The starting design is a 73-residue minibinder that lays its fourth strand alongside a strand of the target, a HAD family hydrolase from an Acidimicrobiales bacterium, and rests its helix on the neighboring surface. Every structure and outcome here is a computed prediction, with nothing measured in an assay.

Target: MTPPTVELTGTPIRAVLFDFGHTLFAHAPGPAVIETEAARLGQPLSPGEAADLWAEIDAAAMDPAEVARGRDLNGEVWRTRWSVLYGLADRSVPGLGAAVDHSFHDPWAWIPYADTAPTLEGLAAADVAVGVVSNTGWDVRAPFQVRDLDRHVTSFTLSYECGSTKPRPEIFHQACRAIGSRPEDTLMVGDDPVADPGALAAGLGGLVLLDPSTPLGDPHGLEVVLEILRVR

Starting binder: MIRITISLYREDGKLKADVEISRVDENGKESRFRATMTPNTIVIRGNSSPVELIRLMIRIARRLRRRIRRLER

Folding the sequences together gives this model.
Amino acid sequence: MTPPTVELTGTPIRAVLFDFGHTLFAHAPGPAVIETEAARLGQPLSPGEAADLWAEIDAAAMDPAEVARGRDLNGEVWRTRWSVLYGLADRSVPGLGAAVDHSFHDPWAWIPYADTAPTLEGLAAADVAVGVVSNTGWDVRAPFQVRDLDRHVTSFTLSYECGSTKPRPEIFHQACRAIGSRPEDTLMVGDDPVADPGALAAGLGGLVLLDPSTPLGDPHGLEVVLEILRVR
Amino acid sequence: MIRITISLYREDGKLKADVEISRVDENGKESRFRATMTPNTIVIRGNSSPVELIRLMIRIARRLRRRIRRLER
């Protein structure tokens, strides 16, 4: 039996906006970073101890009063607050907070998925405008730059530089303008089921939600983006 | 009226689901919102849609992706 065909409607897609984290690049999970950096400092923690410590940092980072400080809207706030938050790890291993903080801001510690480069290259070869849209307080261009992948990105729209965050329409519209695309001709690709659907409310032509649990360095399913553009 | 159509099928050995949500308002104007789900991805296309339809689609698609993932295990 032939499955029913649901026709995807909308204007042809001509441009793509990508999220950074768990979309094009991923970092080792926080508990693993804690284990690695504690061992490097000569004071290894068990997996359970690392997980508990990470849970405390994450809970502190997600506290409404902490979020309200606006770390995604300002680079100095981001640096200052993450230093404090990661510094909670110092109770367990002196210096661990700074080591964890350094890892999350190390361009080489952010690993592209196996299909990241081929997808960006394929879009560039097809003259599809590509932007990156991220809720962040640090310059996530750096992981692209150390791998020469930034040459395939027309523009980066980073919340701390522009003063707006996803899911607000303003950041999506700024990103579309920066890559010269109309919202209705633009596909948003990300992993966050709260922030990234803001693209649809902002009038973008489509949304791809990826599974953030894909292992580091594996293919992420980004080929669907190339398929969408070819079905056009 | 809101109409929801769900189709579950296999393509190249992989389980997929298609969801279409359509609404005809009191002036006869129709809006359509479509998603395709695999265990790893949700792809959503549609003309500019009301926020309520976007939220409904995301809720349905995430539940179906979880179900598809279990069935593929």
């Amino acid at each position: 039996m032939t499955p029913p065909t649901v026709e995807l409607t909308g204007t042809p897609i001509r441009a793509v906006l990508f999220d950074f984290g768990h979309t094009l690049f991923a970092h080792a999970p926080g508990p693993a970073v804690i284990e690695t950096e504690a061992a490097r400092l000569g004071q290894p923690l068990s997996p359970g101890e690392a997980a508990d410590l990470w849970a405390e940092i994450d809970a502190a980072a997600m506290d409404p009063a902490e979020v309200a400080r606006g770390r995604d809207l300002n680079g100095e706030v981001w640096r200052t607050r993450w230093s404090v938050l990661y510094g909670l790890a110092d109770r367990s291993v002196p210096g661990l907070g700074a080591a964890v903080d350094h890892s999350f801001h190390d361009p080489w510690a952010w690993i592209p998925y196996a299909d990241t480069a081929p997808t960006l290259e394929g879009l560039a070869a097809a003259d599809v405008a590509v932007g990156v849209v991220s809720n962040t307080g640090w310059d996530v261009r750096a992981p692209f730059q150390v791998r020469d992948l930034d040459r395939h990105v027309t523009s980066f729209t980073l919340s701390y530089e522009c003063g707006s965050t996803k899911p607000r329409p303003e950041i999506f519209h700024q990103a579309c303008r920066a890559i010269g695309s109309r919202p209705e001709d633009t596909l948003m690709v990300g992993d966050d089921p709260v922030a990234d659907p803001g693209a649809l409310a902002a009038g973008l032509g489509g949304l791809v939600l990826l599974d953030p649990s894909t292992p580091l360095g594996d293919p992420h399913g980004l080929e669907v983006v190339l398929e969408i553009l070819r079905v056009r | 009226m809101i109409r929801i159509t769900i189709s579950l099928y296999r393509e190249d050995g992989k389980l997929k689901a298609d969801v279409e949500i359509s609404r005809v308002d009191e002036n006869g104007k129709e809006s359509r919102f479509r998603a395709t789900m695999t265990p790893n991805t949700i792809v959503i296309r549609g003309n500019s849609s009301p926020v309520e339809l976007i939220r409904l689609m995301i809720r349905i698609a995430r539940r179906l992706r979880r179900r598809i993932r279990r069935l593929e295990r």

Binder Asn40, Ile42 and Ile44 make backbone hydrogen bonds to target Asp211, Leu209 and Leu207. From the binder's helix, Ile54 and Ile58 cover a nonpolar target patch around Pro197 and Leu200, while Arg69 forms a salt bridge with target Asp211. All mutations are in the binder. Each step is compared with the reference, the best design so far.

Step 1 makes Asn40Ser and Gly46Ser. Asn40 bonds to the backbone of target Asp211, and Gly46 grazes target Thr9 and Gly205. The variant ranks far worse and is dropped. It has no reliable pose, so the cause is unclear, though the mutations flank the paired strand.

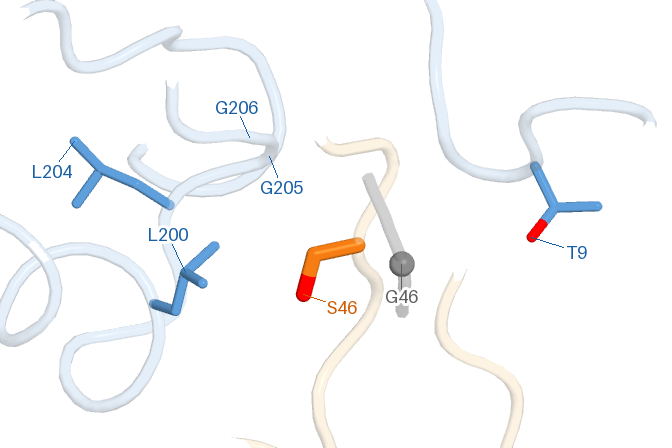
Gly46Ser overlaid on the reference pose near target Thr9 and Gly205, with the old residue gray, the new one orange and the target blue. Each close-up shows one of several predicted models, with close polar atoms joined by dashes; a bond that most other predictions lack is treated as absent in the text.

Step 2 combines Ile42Asp, Val43Ile and Arg65Tyr. Ile42 pairs with target Leu209, Val43 sits against target Val208 and Ile228, and Arg65 skims target residues 209 to 211. This ranks far worse, leaving the reference unchanged. The binder cannot be placed with confidence. Aspartate is a plausible cause, being a poor strand former that brings charge beside nonpolar residues.

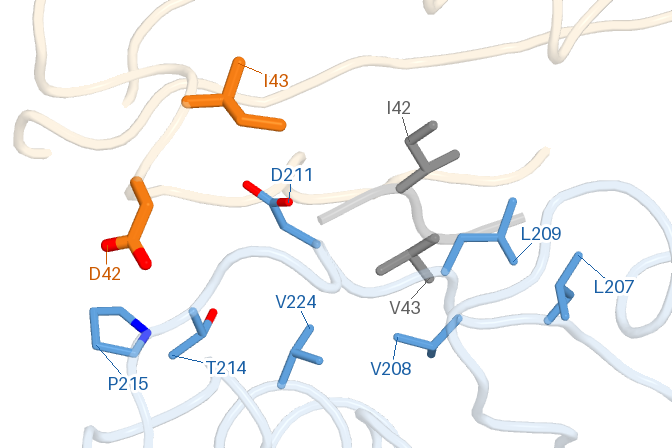
Val43Ile and Ile42Asp overlaid on the reference pose beside target Leu207, Val208 and Leu209.

Step 3 pairs Thr41Ile with Gly46Ser. Thr41 lightly touches target Leu209, Leu210 and Gly221, while Gly46 lies by target Thr9 and Gly205. The pair ranks far worse and is set aside. No dependable complex emerges to show which end of the strand is responsible.

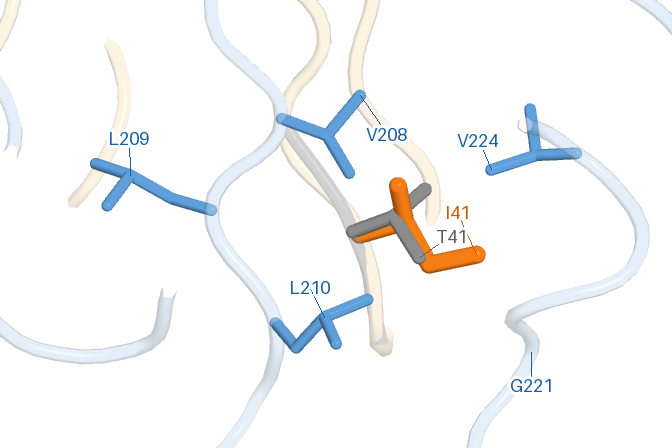
Thr41Ile near target Leu209, Leu210 and Gly221.

Step 4 introduces Arg34Asn in the third strand and Arg65His in the helix. Arg34 leans on target Leu8, and Arg65 brushes the stretch around target Leu210. The ranking is far worse, and neither is kept. The pose is unresolved, but asparagine may be too short to cover the leucine as arginine's long hydrocarbon stem does.

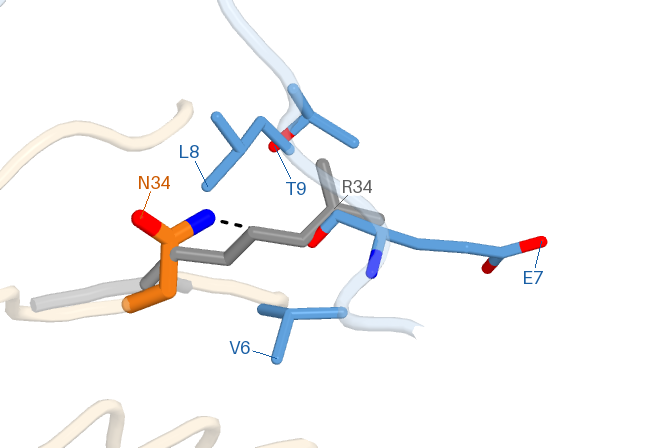
Arg34Asn beside target Val6, Glu7 and Leu8.

Step 5 tries Ser7Lys and Arg69Glu. Ser7 has no consistent target contact, whereas Arg69 pairs with the charge of target Asp211. The design ranks worse, so the reference stands. Lys7 also stays clear of the target, but Glu69 puts a negative charge beside the aspartate. Trading attraction for repulsion is the likely reason.

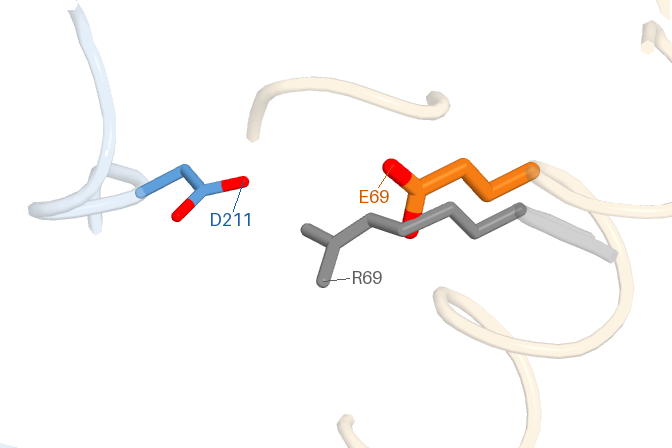
Arg69Glu next to target Asp211.

Step 6 makes Phe33Trp, Arg34Gly and Arg69Tyr, at positions that contact target Leu200, Leu8 and Asp211, respectively. It ranks far worse and is discarded. With no trustworthy pose, several explanations remain: tryptophan needs more room, glycine loosens a strand and removes a packing side chain, and tyrosine cannot form a salt bridge.

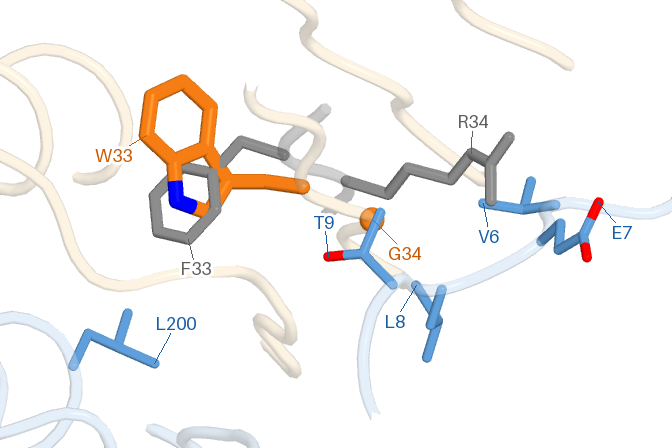
Arg34Gly and Phe33Trp with target Leu8 and Leu200.

Step 7 joins Val43Tyr with Arg62Lys. Val43 nestles against target Val208 and Ile228, and Arg62 rests on target Pro193. The result ranks far worse than the reference, which stays. Placement is uncertain. A tyrosine ring may be too large for valine's niche, although the lysine could also contribute.

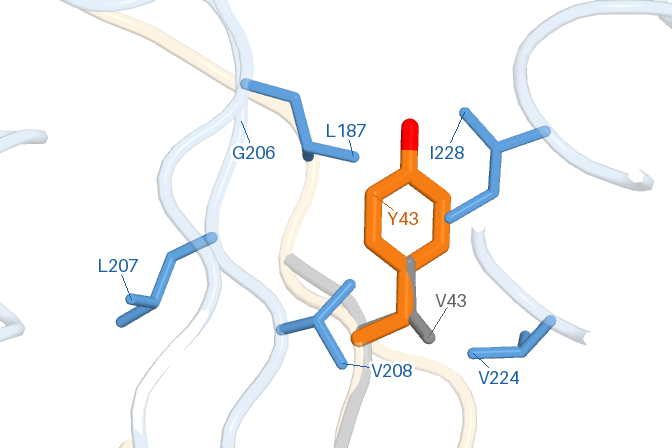
Val43Tyr among target Val208, Val224 and Ile228.

Step 8 combines Gly46Ser, Ile58Leu and Arg65Gln. Gly46 grazes target Thr9 and Gly205, Ile58 covers target Pro197 and Leu209, and Arg65 skims target residues 209 to 211. The variant ranks far better and becomes the reference, carrying all three forward.

Leu58 keeps the proline contact, Ser46 adds light touches on target Leu8 and Leu200, and Gln65 has no steady partner. Binder Ser49 now meets target Ala201. The helix and preceding loop may settle more snugly, but no single mutation can take the credit. Gly46Ser also appears in steps 1 and 3, so its companions evidently matter.

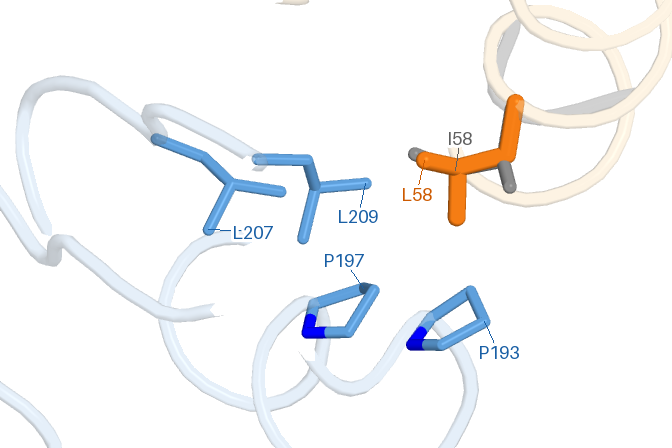
Ile58Leu near target Pro197, Leu207 and Leu209.

Step 9 makes Pro39Ser and Thr41Ile. Pro39 is a loop residue without steady target contact, and Thr41 brushes target Leu209, Leu210 and Gly221. Ranking far worse, the pair is dropped. No reliable pose forms. Thr41Ile is shared with step 3, which makes it suspect, but losing proline could also loosen the loop.

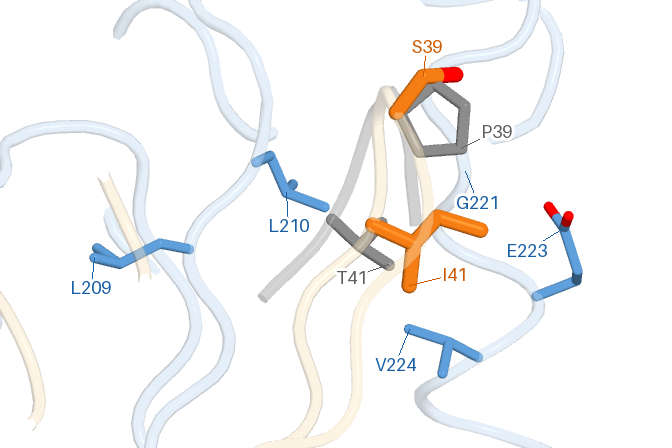
Thr41Ile and Pro39Ser overlaid on the reference pose near target Leu210 and Gly221.

Step 10 tries Asp12Gly with Asn40Ser. Asp12 sits in a loop with no regular target partner, and Asn40 holds its backbone bond to target Asp211. The design ranks far worse and is not kept. The binder adopts a different pose, in which Ser40 loses that bond and only grazes target Thr9. The contacts do not explain the move.

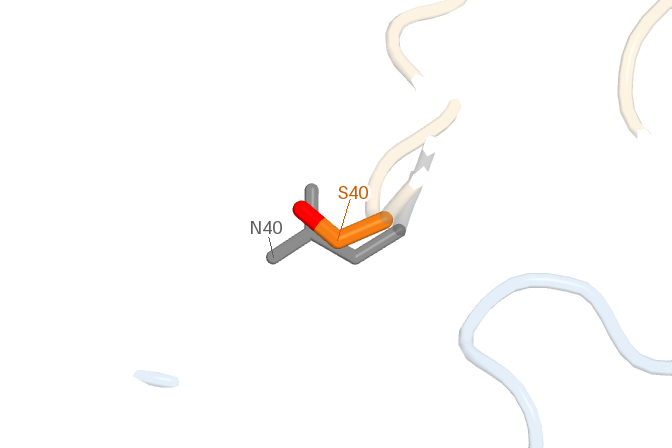
Asn40Ser, with the reference binder overlaid on the variant's pose.

Step 11 pairs Asn40Ser with Pro50Asp. Asn40 bonds to target Asp211, while Pro50, in the loop before the helix, has no steady target contact. This ranks better, and both mutations enter the reference. Ser40 preserves the backbone bond, and Asp50 gains no partner, so these contacts leave the gain unexplained. Given steps 1 and 10, serine at position 40 seems acceptable in some settings without being helpful in general.

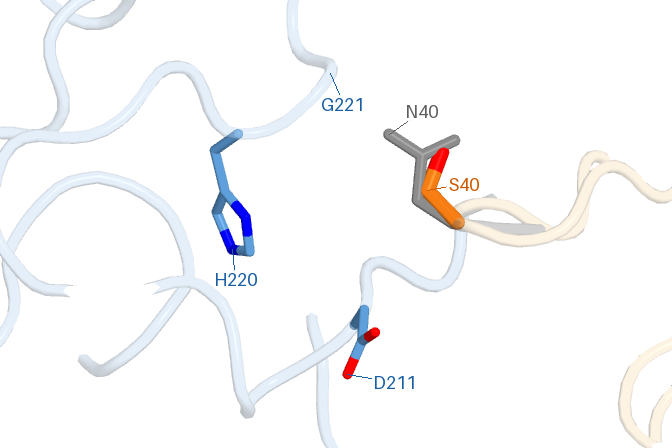
Asn40Ser beside target Asp211, His220 and Gly221.

Step 12 introduces Arg32Leu, Arg45Phe and Ser49Gly. In the reference, Arg45 forms a salt bridge with target Glu7, lies against target Leu8 and Ile13, and hydrogen-bonds to the backbone of target Gly205. Arg32 skims target residues 6 to 8, and Ser49 meets target Ala201. The ranking is about the same, so the reference holds. Phe45 packs against target Leu8 and Ile228, while Leu32 and Gly49 make only faint contacts. New nonpolar packing may offset the lost polar bonds.

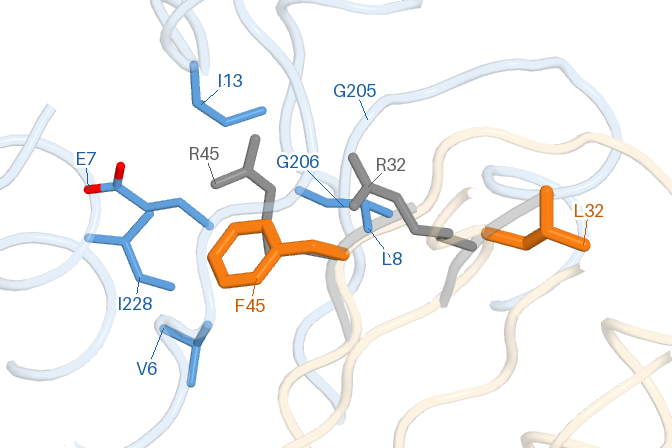
Arg45Phe and Arg32Leu with target Glu7, Leu8, Ile13 and Ile228.

Step 13 makes Arg34Ser, Val43Ala and Leu58Arg. Arg34 covers target Val6 and Leu8, Val43 meets target Val208 and Ile228, and Leu58 rests on target Pro197. The trio ranks far worse and is discarded. Ser34 retains only the leucine contact, and Ala43 scarcely reaches its neighbors. Arg58 keeps its proline contact and bonds to the backbone of target Pro193, which binder Arg62 stops covering. Thinner packing probably outweighs that bond and a new contact between binder Arg32 and target Thr9.

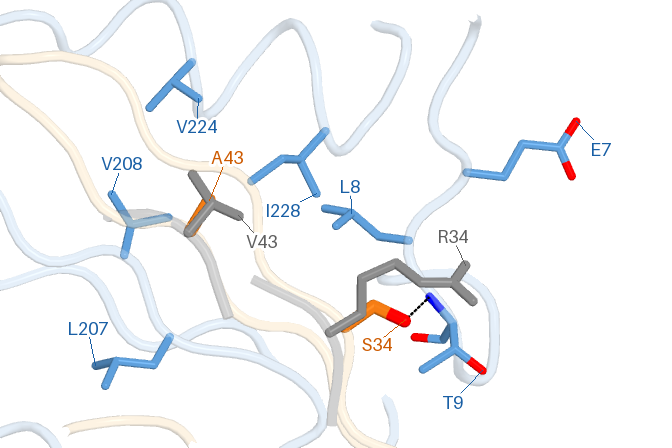
Val43Ala and Arg34Ser near target Leu8, Val208 and Ile228.

Step 14 combines Ser40Gln, Ile54Gln and Arg62Glu. Ser40 bonds to target Asp211, Ile54 covers target Leu200 and Ala201, and Arg62 leans on target Pro193. It ranks far worse, and the reference is retained. Gln40 keeps the backbone bond. Gln54 still meets target Leu200 and hydrogen-bonds to the backbones of target Pro197 and Ala201, while Glu62 loses contact. The added bonds may not repay the cost of burying a polar group and uncovering target Pro193.

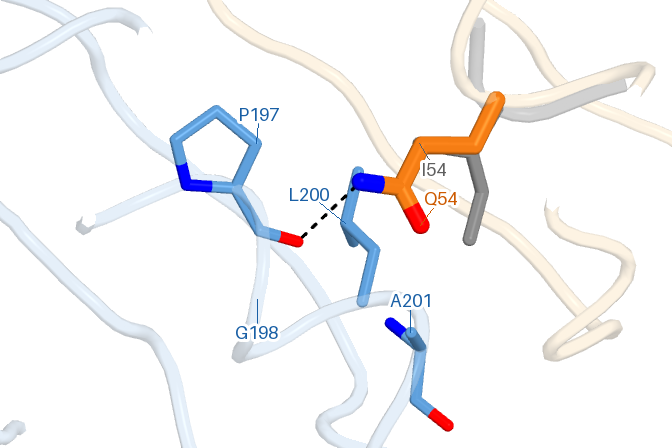
Ile54Gln against target Pro197, Leu200 and Ala201.

Step 15 tries Ile44Leu, Ser48Tyr and Arg69Leu. Ile44 packs against target Leu200 and Leu207 and pairs with the latter's backbone, Ser48 grazes target Leu200, and Arg69 bridges to target Asp211. A far worse ranking rules the set out. There is no credible pose to inspect, but Leu69 cannot supply the charge, and leucine at position 44 may suit a strand less well than isoleucine.

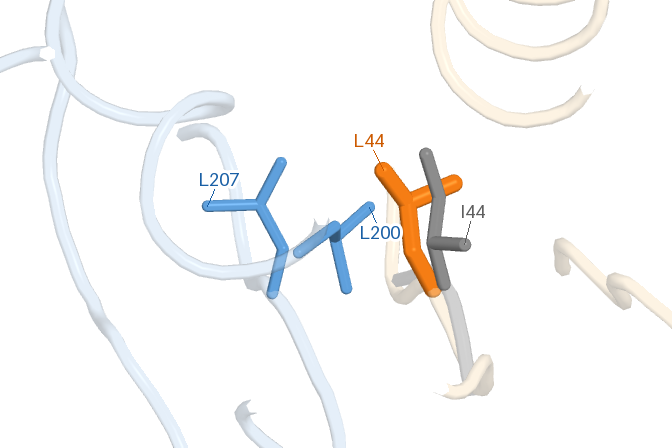
Ile44Leu overlaid on the reference pose by target Leu200 and Leu207.

Step 16 makes Glu11Leu, Ile44Met and Ile54Asp. Glu11 brushes target Thr2, Ile44 meets target Leu200 and Leu207, and Ile54 spans target Leu200 and Ala201. The variant ranks far worse and is dropped. Leu11 and Met44 preserve the earlier contacts, and binder Val43 gains target Val6. However, both Asp54 and binder Ser49 lose their packing on target Ala201. A charge pressed against target Leu200 is the likeliest cost.

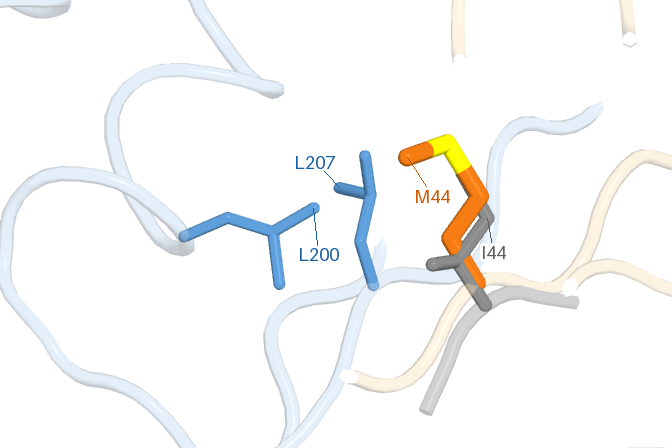
Ile44Met beside target Leu200 and Leu207.

Step 17 pairs Arg45Tyr with Ile54Val. Arg45 engages target Glu7, Leu8, Ile13 and Gly205, and Ile54 covers target Leu200 and Ala201. The design ranks roughly level with the reference and does not replace it. Tyr45 lies against target Pro4, Thr5 and Ile228, while binder Arg34 takes over the salt bridge to target Glu7. Val54 keeps only the leucine contact but remains nonpolar. These gains and losses appear to balance.

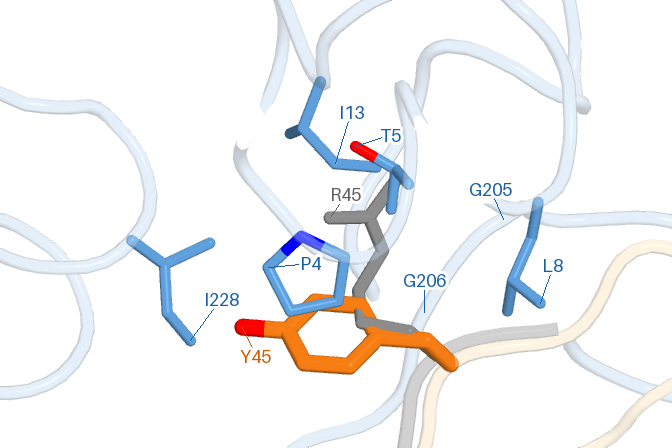
Arg45Tyr among target Pro4, Thr5, Leu8 and Ile228.

Step 18 combines Lys16Glu, Val43Ala and Ile44Met. Lys16 has no steady target partner, Val43 contacts target Val208 and Ile228, and Ile44 contacts target Leu200 and Leu207. This ranks far worse, and none is kept. The pose is undetermined. Replacing two adjacent beta-branched residues, which favor strands, may weaken both the pairing and its packing.

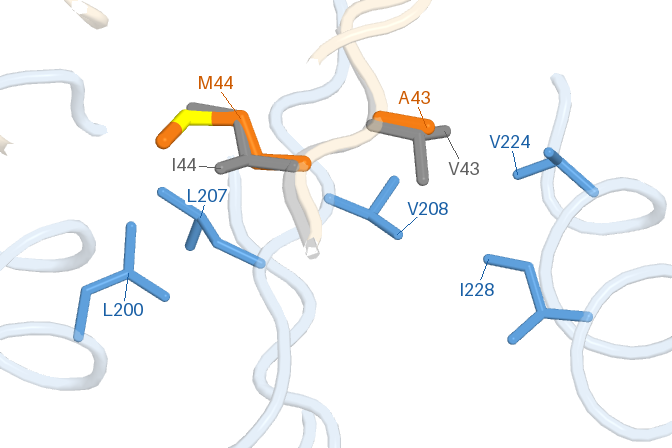
Ile44Met and Val43Ala overlaid on the reference pose near target Leu200, Leu207, Val208 and Ile228.

The best design overall comes from step 11 and carries Asn40Ser, Gly46Ser, Pro50Asp, Ile58Leu and Arg65Gln. It ranks far better than the start, and its interface is predicted with confidence.

Final binder: MIRITISLYREDGKLKADVEISRVDENGKESRFRATMTPSTIVIRSNSSDVELIRLMLRIARRLQRRIRRLER

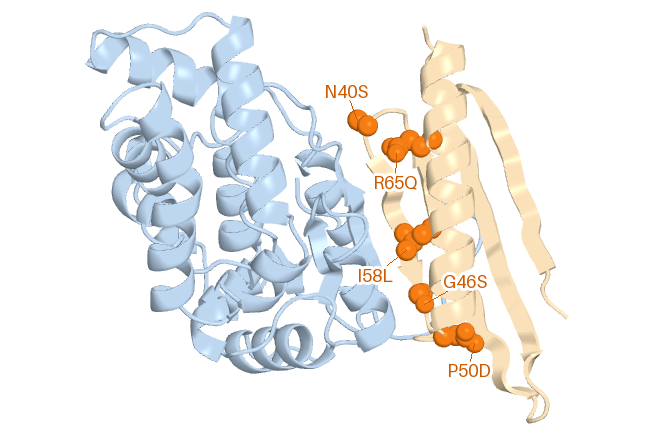
The final complex, with the target pale blue, the binder pale orange and side chains that differ from the start as orange spheres.

The predictions favor a binder that extends the target's sheet. Binder positions 40, 42, 44 and 46 make backbone hydrogen bonds to target Asp211, Leu209, Leu207 and Gly205. The middle of this strand does best with nonpolar, beta-branched Ile42, Val43 and Ile44. Every variant altering them ranks far worse, though always with other mutations present.

On the binder's helix, the favored pattern is aliphatic side chains at 54 and 58 over target Leu200, Ala201 and Pro197, Arg62 against target Pro193, and a positive charge at 69 facing target Asp211. Around the edge, binder Arg34 covers target Val6 and Leu8, and binder Asn47 and Ser49 meet target Thr9 and Ala201. Binder position 45 appears to accept either arginine or an aromatic ring.

The predictions argue against shrinking or enlarging binder Val43, shortening Arg34, placing isoleucine at 41, putting polar or charged groups at 54 or 58, and setting an acid beside target Asp211. Because the mutations come in groups, these preferences are inferences, but on this surface preserving nonpolar packing seems to count for more than adding side-chain hydrogen bonds.